Antibody Fv variants against a lipoyl-binding domain

The target was a lipoyl-binding domain-containing protein, or one domain of it, with the sequence: MAEEVHAEIVASVLEVLVKKGDAIAAGDTIVLLESMKMEIPVLAEVAGTIGDVSVSVGDVIQAGDLIAVIDD

The starting binder was an antibody Fv with the sequences: VH: EVQLVESGAEVKKPGSSVKVSCKASGDTPRIYVDSWVRQAPGQGLEWMGGIVPYLGTTNYAQKFQGRVTITADESTSTAYMELSSLRSEDTAVYYCARSDLSNISSDSNTPGLDVWGQGTTVTVSS VL: QSALTQPASVSGSLGQSVTISCTGSSSDIGDLGFLSWYQQHPGKAPNLMIYDTIRASGVSNRFSGSKSGNTASLTISGLQAEDEADYYCSSHESLTNLVFGGGTKLTVL

This is the structural model for those sequences.
């Protein structure tokens, strides 16, 4: 069952630390966001395989935007 | 929508400490900033410090560094501000205020203090 | 520690416009500063009016914010009696580093 990872804040994408096909554990960082000069890691809540990455470094994202998909 | 309710008024002696609580109710976002702002009688607003519980990050205004401790207990949706070594000039209304980082525009990355507690009066007197 | 300078008071007549200024360094308002405006009536908590140049939810379009160089301005048009209050600007240098201006008392004549 796929798990969608969505942005919870307005931020700029500072780093993307995963790519399609990567194995990921719960607690791993998917992307690093920047808001008001503070780095905010977006963490995987489930383990799995990265099935899609919908953001790139430099993107400005809004709450609700899709960041990544984690496949079982 | 979030509401912030602060603990009741306090009367304190110089040299003691006060701990004010700020309980959030309603839909609490995962990522937010809680700030503490005080206002002495007839004076302006003074930022004391803030906390981002998701990051475990706190910061304090230089004036209060060493005397203020800000914490959060997410299990009870409550933030705390403790001010030690109280003096008469610490007599003020103490506000908690929250910025919900999901509510700001992509054109402006500026979180306002959207929600305010009712204020807690702390009086420091002999 | 940056300071934000506001006039201590401004006044205007019913139905007219007033502008309240807030002046600081370029880091407080310009390149790195993020600025907000708050209204405070006596005995009440402050109320967010403007963040950056955007009105907060429920705020009348009579209130507008702008900035140029090291100065931000809050303009209130069509002054009403209930606009009589204290007004504060604030600036964030980061999520957890904020400063307030000294406040401006608006008197409606």
């Amino acid at each position: 069952m796929a798990e969608e990872v969505h942005a919870e804040i307005v931020a700029s994408v500072l780093e993307v630390l995963v790519k399609k096909g990567d194995a990921i554990a719960a607690g791993d960082t998917i992307v690093l966001l920047e808001s008001m000069k503070m780095e905010i890691p977006v963490l995987a809540e489930v383990a799995g395989t990265i099935g899609d990455v919908s953001v790139s470094v430099g993107d400005v994202i809004q709450a609700g935007d899709l960041i990544a998909v984690i496949d079982d | 929508e979030v509401q912030l309710v602060e603990s009741g008024a306090e009367v304190k002696k110089p040299g003691s400490s006060v701990k004010v609580s700020c309980k959030a109710s309603g839909d609490t976002p995962r990522i937010y900033v809680d700030s503490w702002v005080r206002q002495a009688p007839g004076q302006g607003l003074e930022w004391m410090g803030g906390i981002v519980p998701y990051l475990g990050t706190t910061n304090y205004a230089q004036k209060f560094q060493g005397r203020v401790t800000i914490t959060a207990d997410e299990s009870t949706s409550t933030a705390y501000m403790e001010l030690s070594s109280l003096r008469s000039e610490d007599t003020a209304v103490y506000y908690c205020a929250r910025s919900d980082l999901s509510n700001i525009s992509s054109d402006s990355n500026t979180p306002g203090l959207d929600v305010w507690g009712q204020g807690t009066t702390v009086t420091v007197s002999s | 520690q940056s300071a934000l300078t506001q006039p201590a008071s401004v006044s205007g007549s019913l139905g007219q416009s007033v502008t309240i200024s807030c002046t600081g360094s370029s880091s407080d308002i310009g390149d790195l500063g993020f600025l907000s405006w708050y209204q405070q009536h006596p005995g009440k908590a402050p109320n967010l009016m403007i963040y950056d140049t955007i009105r907060a939810s429920g705020v009348s379009n009579r209130f507008s914010g702008s900035k140029s160089g090291n100065t931000a301005s809050l303009t209130i048009s069509g002054l009403q009696a209930e606009d009589e209050a204290d007004y504060y600007c604030s600036s964030h240098e980061s999520l957890t580093n904020l400063v307030f201006g000294g406040g401006t008392k608006l008197t409606v004549l």

All structures and binding outcomes described here were computed predictions, and none was measured experimentally. Binder residues carry the prefix H: for the heavy chain or L: for the light chain, and target residues carry none. Numbering is sequential along each chain.

The site comprised strand residues Ala11, Ser12, Ser35, Met38 to Leu43 and Val60, together with loop residues Glu8 to Val10, Met36, Lys37, Glu45, Gln62 and Ala63. In the starting complex, H:Arg30 of CDR-H1 formed salt bridges with Glu8 and Glu45, and H:Ile31 lay against Ile9. CDR-H2 covered Ile40 with H:Tyr54 and H:Leu55, and Met38 with H:Thr57. CDR-H3 reached Ile9, Val10, Met36 and Gln62, while L:Phe34, L:His92 and L:Leu95 gathered around Met36. Each variant was made from, and compared with, the best design up to that point, termed the parent.

1. L:Ser94Phe left predicted binding essentially unchanged. The serine, in CDR-L3, had only grazed Met36 and Lys37, whereas the phenylalanine rested against Met36 and Met38. Aromatic rings generally pair well with methionine, but H:Leu101 lost its packing against Ile9 at the same time, which may have cancelled any gain. The starting design remained the parent.

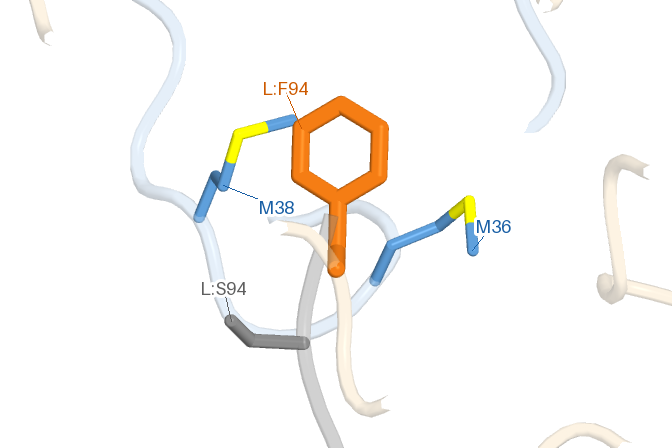
L:Ser94Phe beside Met36 and Met38, with the old binder laid onto the new pose, the old side chain gray, the new one orange and target residues blue. In every panel, a dashed line is a polar contact in that particular model; a bond that most other predictions lack is treated as absent in the text.

2. H:Arg30Ser/H:Tyr54Ile was predicted to bind more weakly and was set aside. In the parent, the arginine had lain against Glu8 and paired with its charge and that of Glu45, while the tyrosine had covered Ile40 and hydrogen-bonded to the Pro41 backbone. The variant could not be placed reliably on the target, so its contacts were unknown. Serine carries no charge and the isoleucine side chain cannot donate a hydrogen bond, so either mutation could have been responsible.

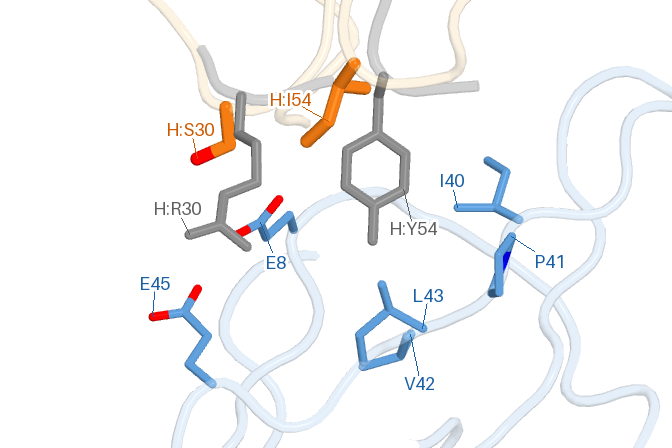
H:Arg30Ser/H:Tyr54Ile with target residues Glu8, Ile40 to Leu43 and Glu45.

3. H:Ser106Pro was superior by the score and became the new parent. Both serine and proline at this CDR-H3 position sat against Gln62, so no new partner accounted for the gain. Proline restricts the backbone and offers a nonpolar ring, and it may have steadied the long loop in a conformation suited to the site.

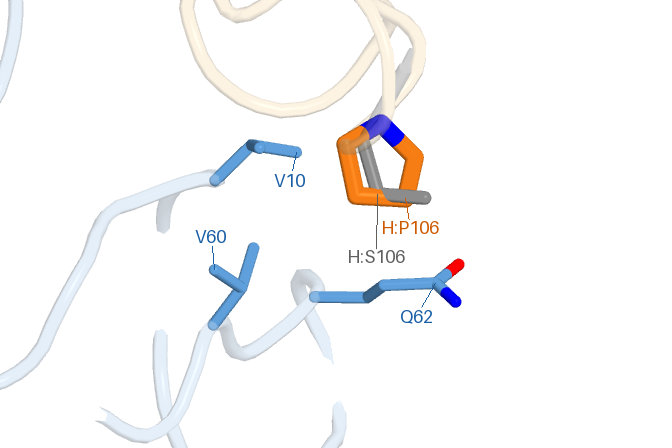
H:Ser106Pro near Val10, Val60 and Gln62 of the target.

4. H:Leu101Val/L:Leu32Ser was expected to hurt binding and was not retained. H:Leu101, in CDR-H3, had packed against Ile9 and shared a main-chain hydrogen bond with Val10. The shorter, β-branched valine kept the packing but lost the bond. In CDR-L1, leucine and serine alike only brushed Lys37. Elsewhere, H:Leu55 gained contact with Pro41 and L:Leu95 lost contact with Ser35. The missing hydrogen bond was a plausible cause, although the mutations were not tested separately.

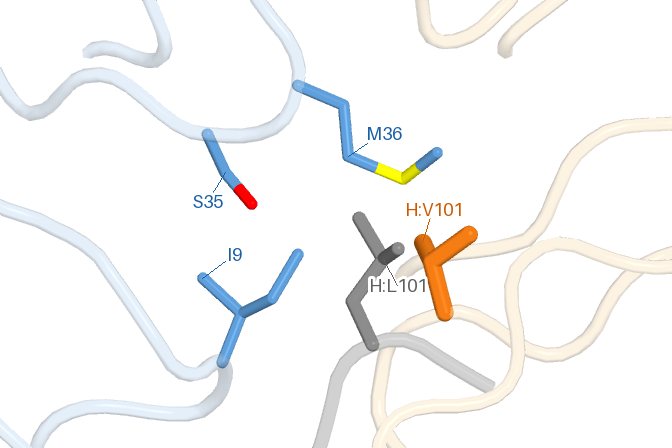
H:Leu101Val with target residues Ile9, Ser35 and Met36.

5. H:Ile31Met/L:His92Tyr was inferior by the score, leaving the parent in place. The isoleucine had contacted Ile9, and the CDR-L3 histidine had contacted Met36. No dependable model of the new complex was obtained. A longer, more flexible chain at the first position or a larger ring at the second might have fitted poorly, but there were no contacts by which to judge.

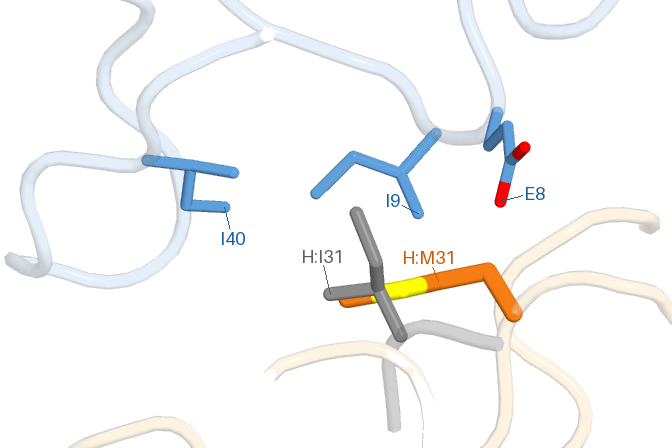
H:Ile31Met alongside Glu8, Ile9 and Ile40 of the target.

6. H:Ser102Ala was predicted to bind far more tightly and was carried forward. Before and after, this CDR-H3 residue made only glancing contact with Glu8, Ile9, Val10 and Ala63. The differences lay elsewhere: H:Ile31 gained packing against Ile40 and L:Ser94 against Met38, while H:Arg30 ceased to pack against Glu8. Removing a hydroxyl beside a largely nonpolar patch may have lowered the cost of shedding water or let the loop settle differently. The residue's own contacts did not explain so large an effect.

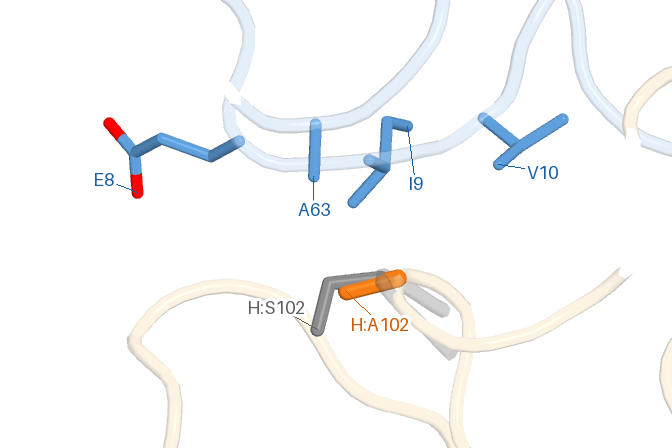
H:Ser102Ala with target residues Glu8, Ile9, Val10 and Ala63.

7. H:Asn109Leu/L:Gly33Glu was expected to help, and both mutations entered the parent. The CDR-H3 asparagine had skimmed Val10 to Ser12 and Glu34 to Met36, whereas leucine settled against Val10 and Ala11, matching a nonpolar side chain to a nonpolar surface. In CDR-L1, the glycine had made no consistent contact, and the glutamate formed a salt bridge with Lys37. Both changes were chemically complementary to the target, but this variant alone could not apportion the credit.

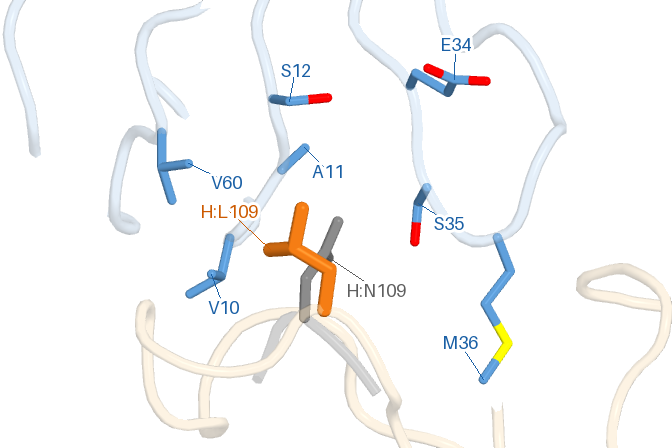
H:Asn109Leu with target residues Val10 to Ser12, Glu34 to Met36 and Val60.

8. With L:Ser94Trp, the Fv was predicted to bind far more weakly, and the parent stood. The serine had by then been in contact with Met38, but the tryptophan found no stable partner on the target. H:Leu101 also lost its main-chain bond to Val10, H:Leu109 its packing against Ala11 and L:Leu95 its packing against Ser35. Phenylalanine had been tolerated in an earlier parent, so the larger indole perhaps exceeded the room available in this one and shifted both chains.

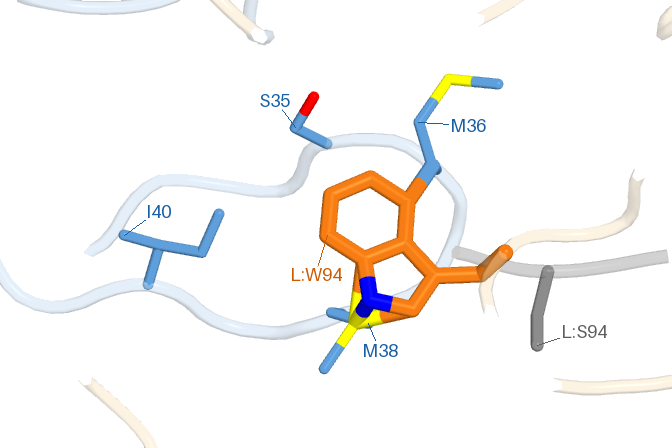
L:Ser94Trp near Ser35, Met36, Met38 and Ile40, with the old binder laid onto the new pose.

9. L:Leu95Ile was far inferior by the score and was discarded. This CDR-L3 leucine had spanned Ser35, Met36 and Met38. Isoleucine kept only the methionines, and the neighbouring L:Ser94 lost its contact with Met38. Because leucine and isoleucine are isomers of similar hydrophobicity, the result pointed to shape: a branch next to the backbone probably hindered the close fit of the loop.

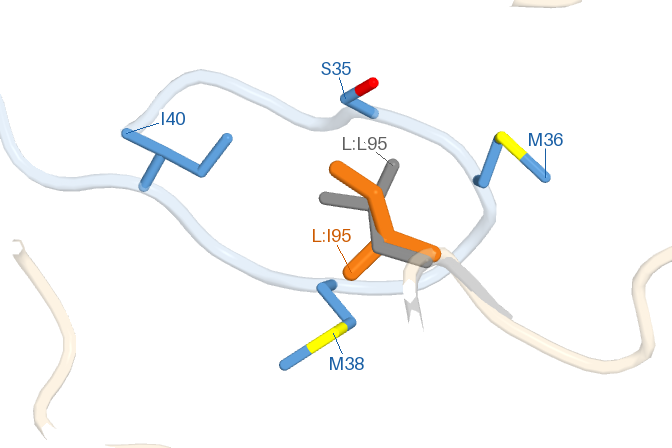
L:Leu95Ile beside Ser35, Met36, Met38 and Ile40 of the target.

10. Weaker binding was predicted for H:Ile104Met/L:His92Leu, which was not kept. Methionine preserved the CDR-H3 contact with Val10, while the light-chain leucine lay against Lys37 where the histidine had met Met36. H:Val52 and H:Leu55 replaced H:Thr57 and L:Ser94 against Met38, H:Leu101 gained Met36, and L:Leu95 lost Ser35. Both variants that replaced L:His92 fared worse, suggesting that the histidine suited Met36, but each carried a second mutation.

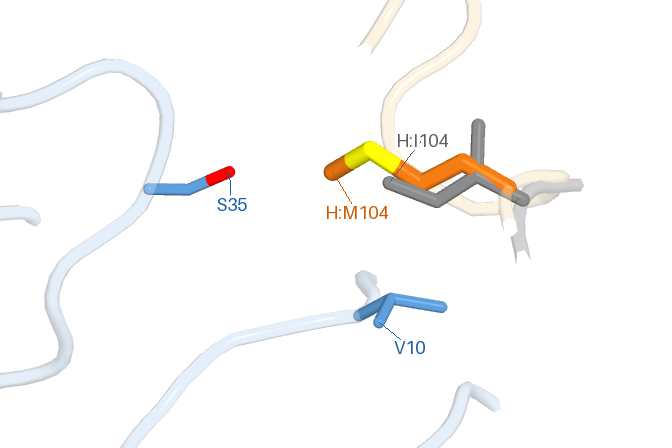
H:Ile104Met with target residues Val10 and Ser35.

11. H:Ile104Val/H:Pro111Gly was about level with the parent by the score and did not replace it. Within CDR-H3, valine still reached Val10, whereas glycine kept only a trace of the proline's contact with Met36. H:Ile31 gained Glu8, H:Leu109 lost Val10, and H:Leu55 and L:Thr96 took over Met38 from H:Thr57 and L:Ser94. The proline ring thus appeared dispensable, unless the other changes had compensated for it.

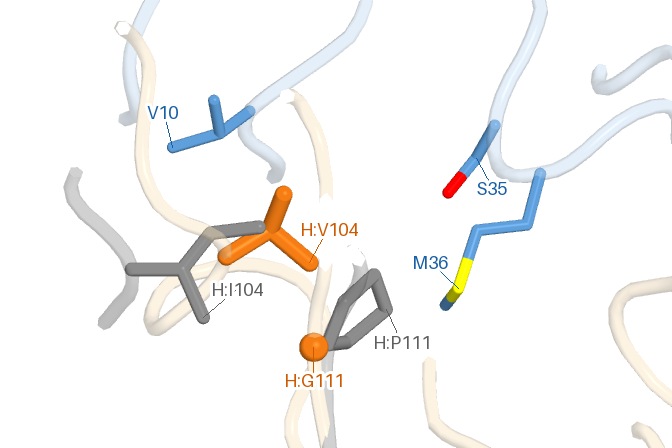
H:Ile104Val/H:Pro111Gly near Val10, Ser35 and Met36 of the target.

12. H:Thr110Glu/H:Pro111Tyr was expected to hurt, so the parent was retained. Both original CDR-H3 residues had rested against Met36. Tyrosine maintained that contact, but glutamate scarcely reached the methionine. A carboxylate is a poor neighbour for a nonpolar side chain, and the bulky ring may also have strained the loop; the two effects could not be separated.

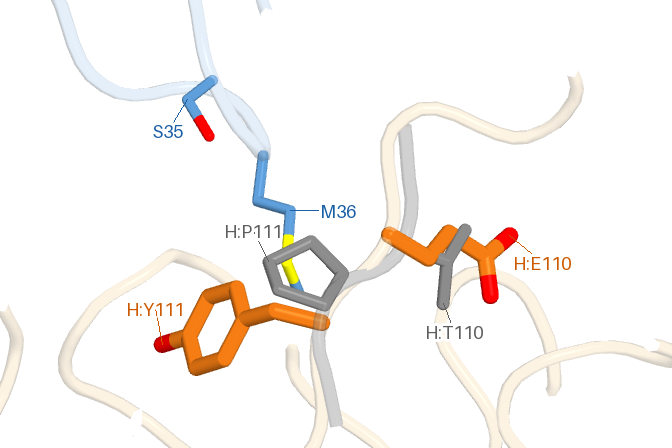
H:Thr110Glu/H:Pro111Tyr with target residues Ser35 and Met36.

13. L:Ser94Thr made no appreciable difference to predicted binding and was not adopted. Threonine lay against Met38 just as serine had. It retained the hydroxyl, and its extra methyl group was apparently accommodated without adding a useful interaction.

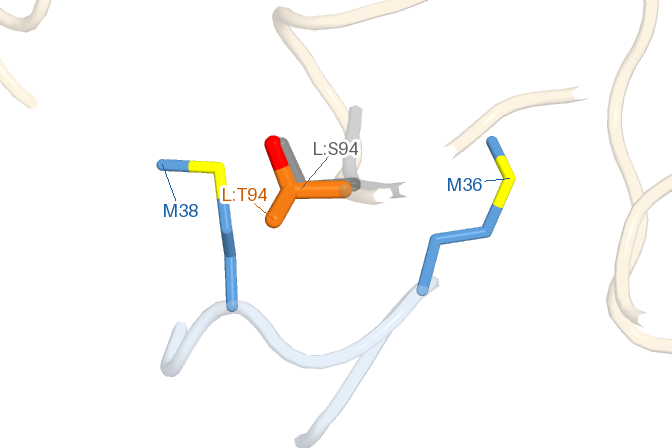
L:Ser94Thr beside Met36 and Met38 of the target.

14. L:Glu33Asp was expected neither to help nor to hurt, and the glutamate stayed. Aspartate, shorter by a methylene group, lost the salt bridge with Lys37 and made no lasting contact in its place. The bridge therefore seemed to contribute little, as is common for ion pairs exposed to water. This indirectly favored H:Asn109Leu as the source of the gain in variant 7, although a general benefit from negative charge near Lys37 remained possible.

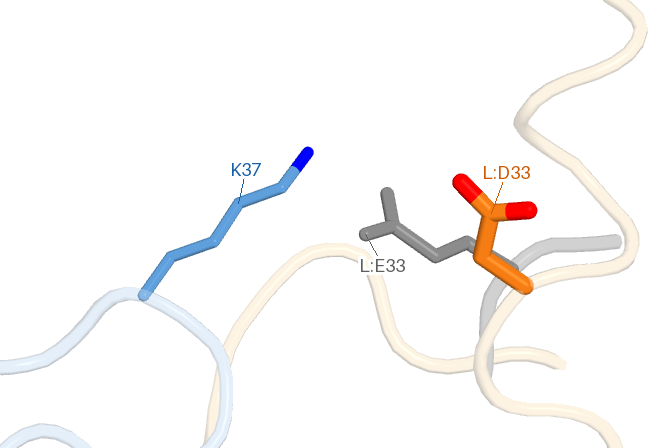
L:Glu33Asp with target residue Lys37.

15. H:Ser105Thr was predicted to bind much more weakly and was rejected. Serine and threonine each made only marginal contact with Val10, so the contacts did not explain the loss. The position lay in CDR-H3 between H:Ile104 and H:Pro106, where a β-branched residue might have disfavored the conformation that presented those neighbours to the target.

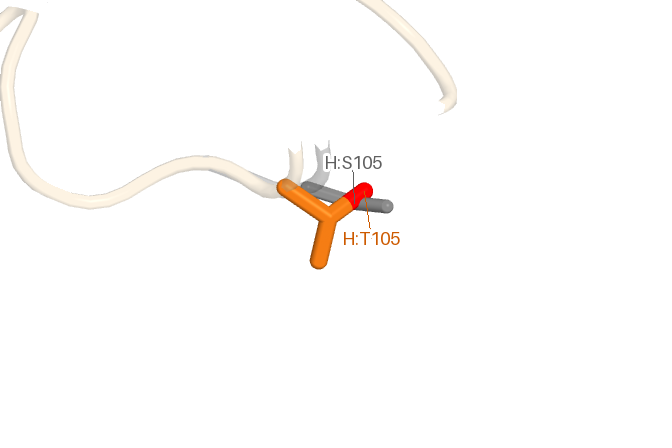
H:Ser105Thr, with no target residue close enough to be drawn.

16. H:Pro111Ala/L:Ser94Asn was superior by the score, and both mutations were kept. Alanine only grazed Met36, against which the proline had packed, and asparagine preserved the serine's contact with Met38. H:Ile31 gained Glu8, while L:Leu95 lost Ser35. These contacts offered no clear reason for the improvement. Alanine may have relaxed CDR-H3 without the flexibility of glycine, or asparagine may have suited CDR-L3, but neither was tested alone.

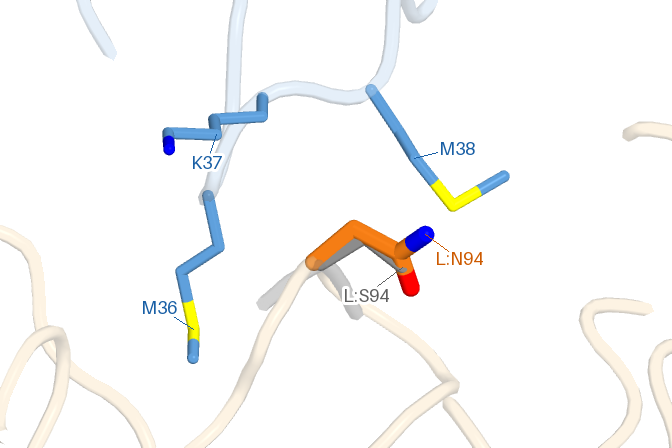
L:Ser94Asn near Met36, Lys37 and Met38 of the target.

Variant 16 was the best design overall, with the sequences: VH: EVQLVESGAEVKKPGSSVKVSCKASGDTPRIYVDSWVRQAPGQGLEWMGGIVPYLGTTNYAQKFQGRVTITADESTSTAYMELSSLRSEDTAVYYCARSDLANISPDSLTAGLDVWGQGTTVTVSS VL: QSALTQPASVSGSLGQSVTISCTGSSSDIGDLEFLSWYQQHPGKAPNLMIYDTIRASGVSNRFSGSKSGNTASLTISGLQAEDEADYYCSSHENLTNLVFGGGTKLTVL

It carried H:Ser102Ala/H:Ser106Pro/H:Asn109Leu/H:Pro111Ala/L:Gly33Glu/L:Ser94Asn. It was predicted to bind far more tightly than the starting design, and its interface was modelled with confidence.

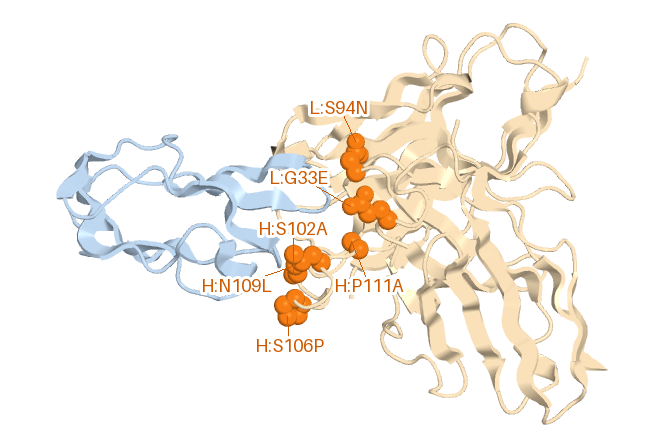
The whole final complex, with the target pale blue, the binder pale orange and the side chains that differ from the start as orange spheres.

Taken together, the predictions favored nonpolar cover of the target's hydrophobic residues, supported by hydrogen bonds to its backbone. H:Ile31, H:Leu101, H:Ile104 and H:Leu109 supplied aliphatic side chains for Ile9, Val10, Ala11 and Val60, and H:Tyr54 and H:Leu55 covered Ile40. L:Phe34, L:His92 and L:Leu95 surrounded Met36, while H:Thr57, L:Asn94 and L:Leu95 met Met38. H:Leu101, L:Leu95 and H:Tyr54 bonded to the backbone at Val10, Met36 and Pro41, respectively. Among the charged residues, H:Arg30 remained paired with Glu8 and Glu45, whereas either acidic residue served at L:33.

The predictions also favored alanine at H:102, proline at H:106, and alanine at H:111 together with asparagine at L:94. They weighed most heavily against tryptophan at L:94 and against β-branching, in the form of isoleucine at L:95 or threonine at H:105. Less certainly, since these mutations came in pairs, they discouraged shortening H:Leu101, placing a charge at H:110, or replacing H:Arg30, H:Ile31, H:Tyr54 or L:His92.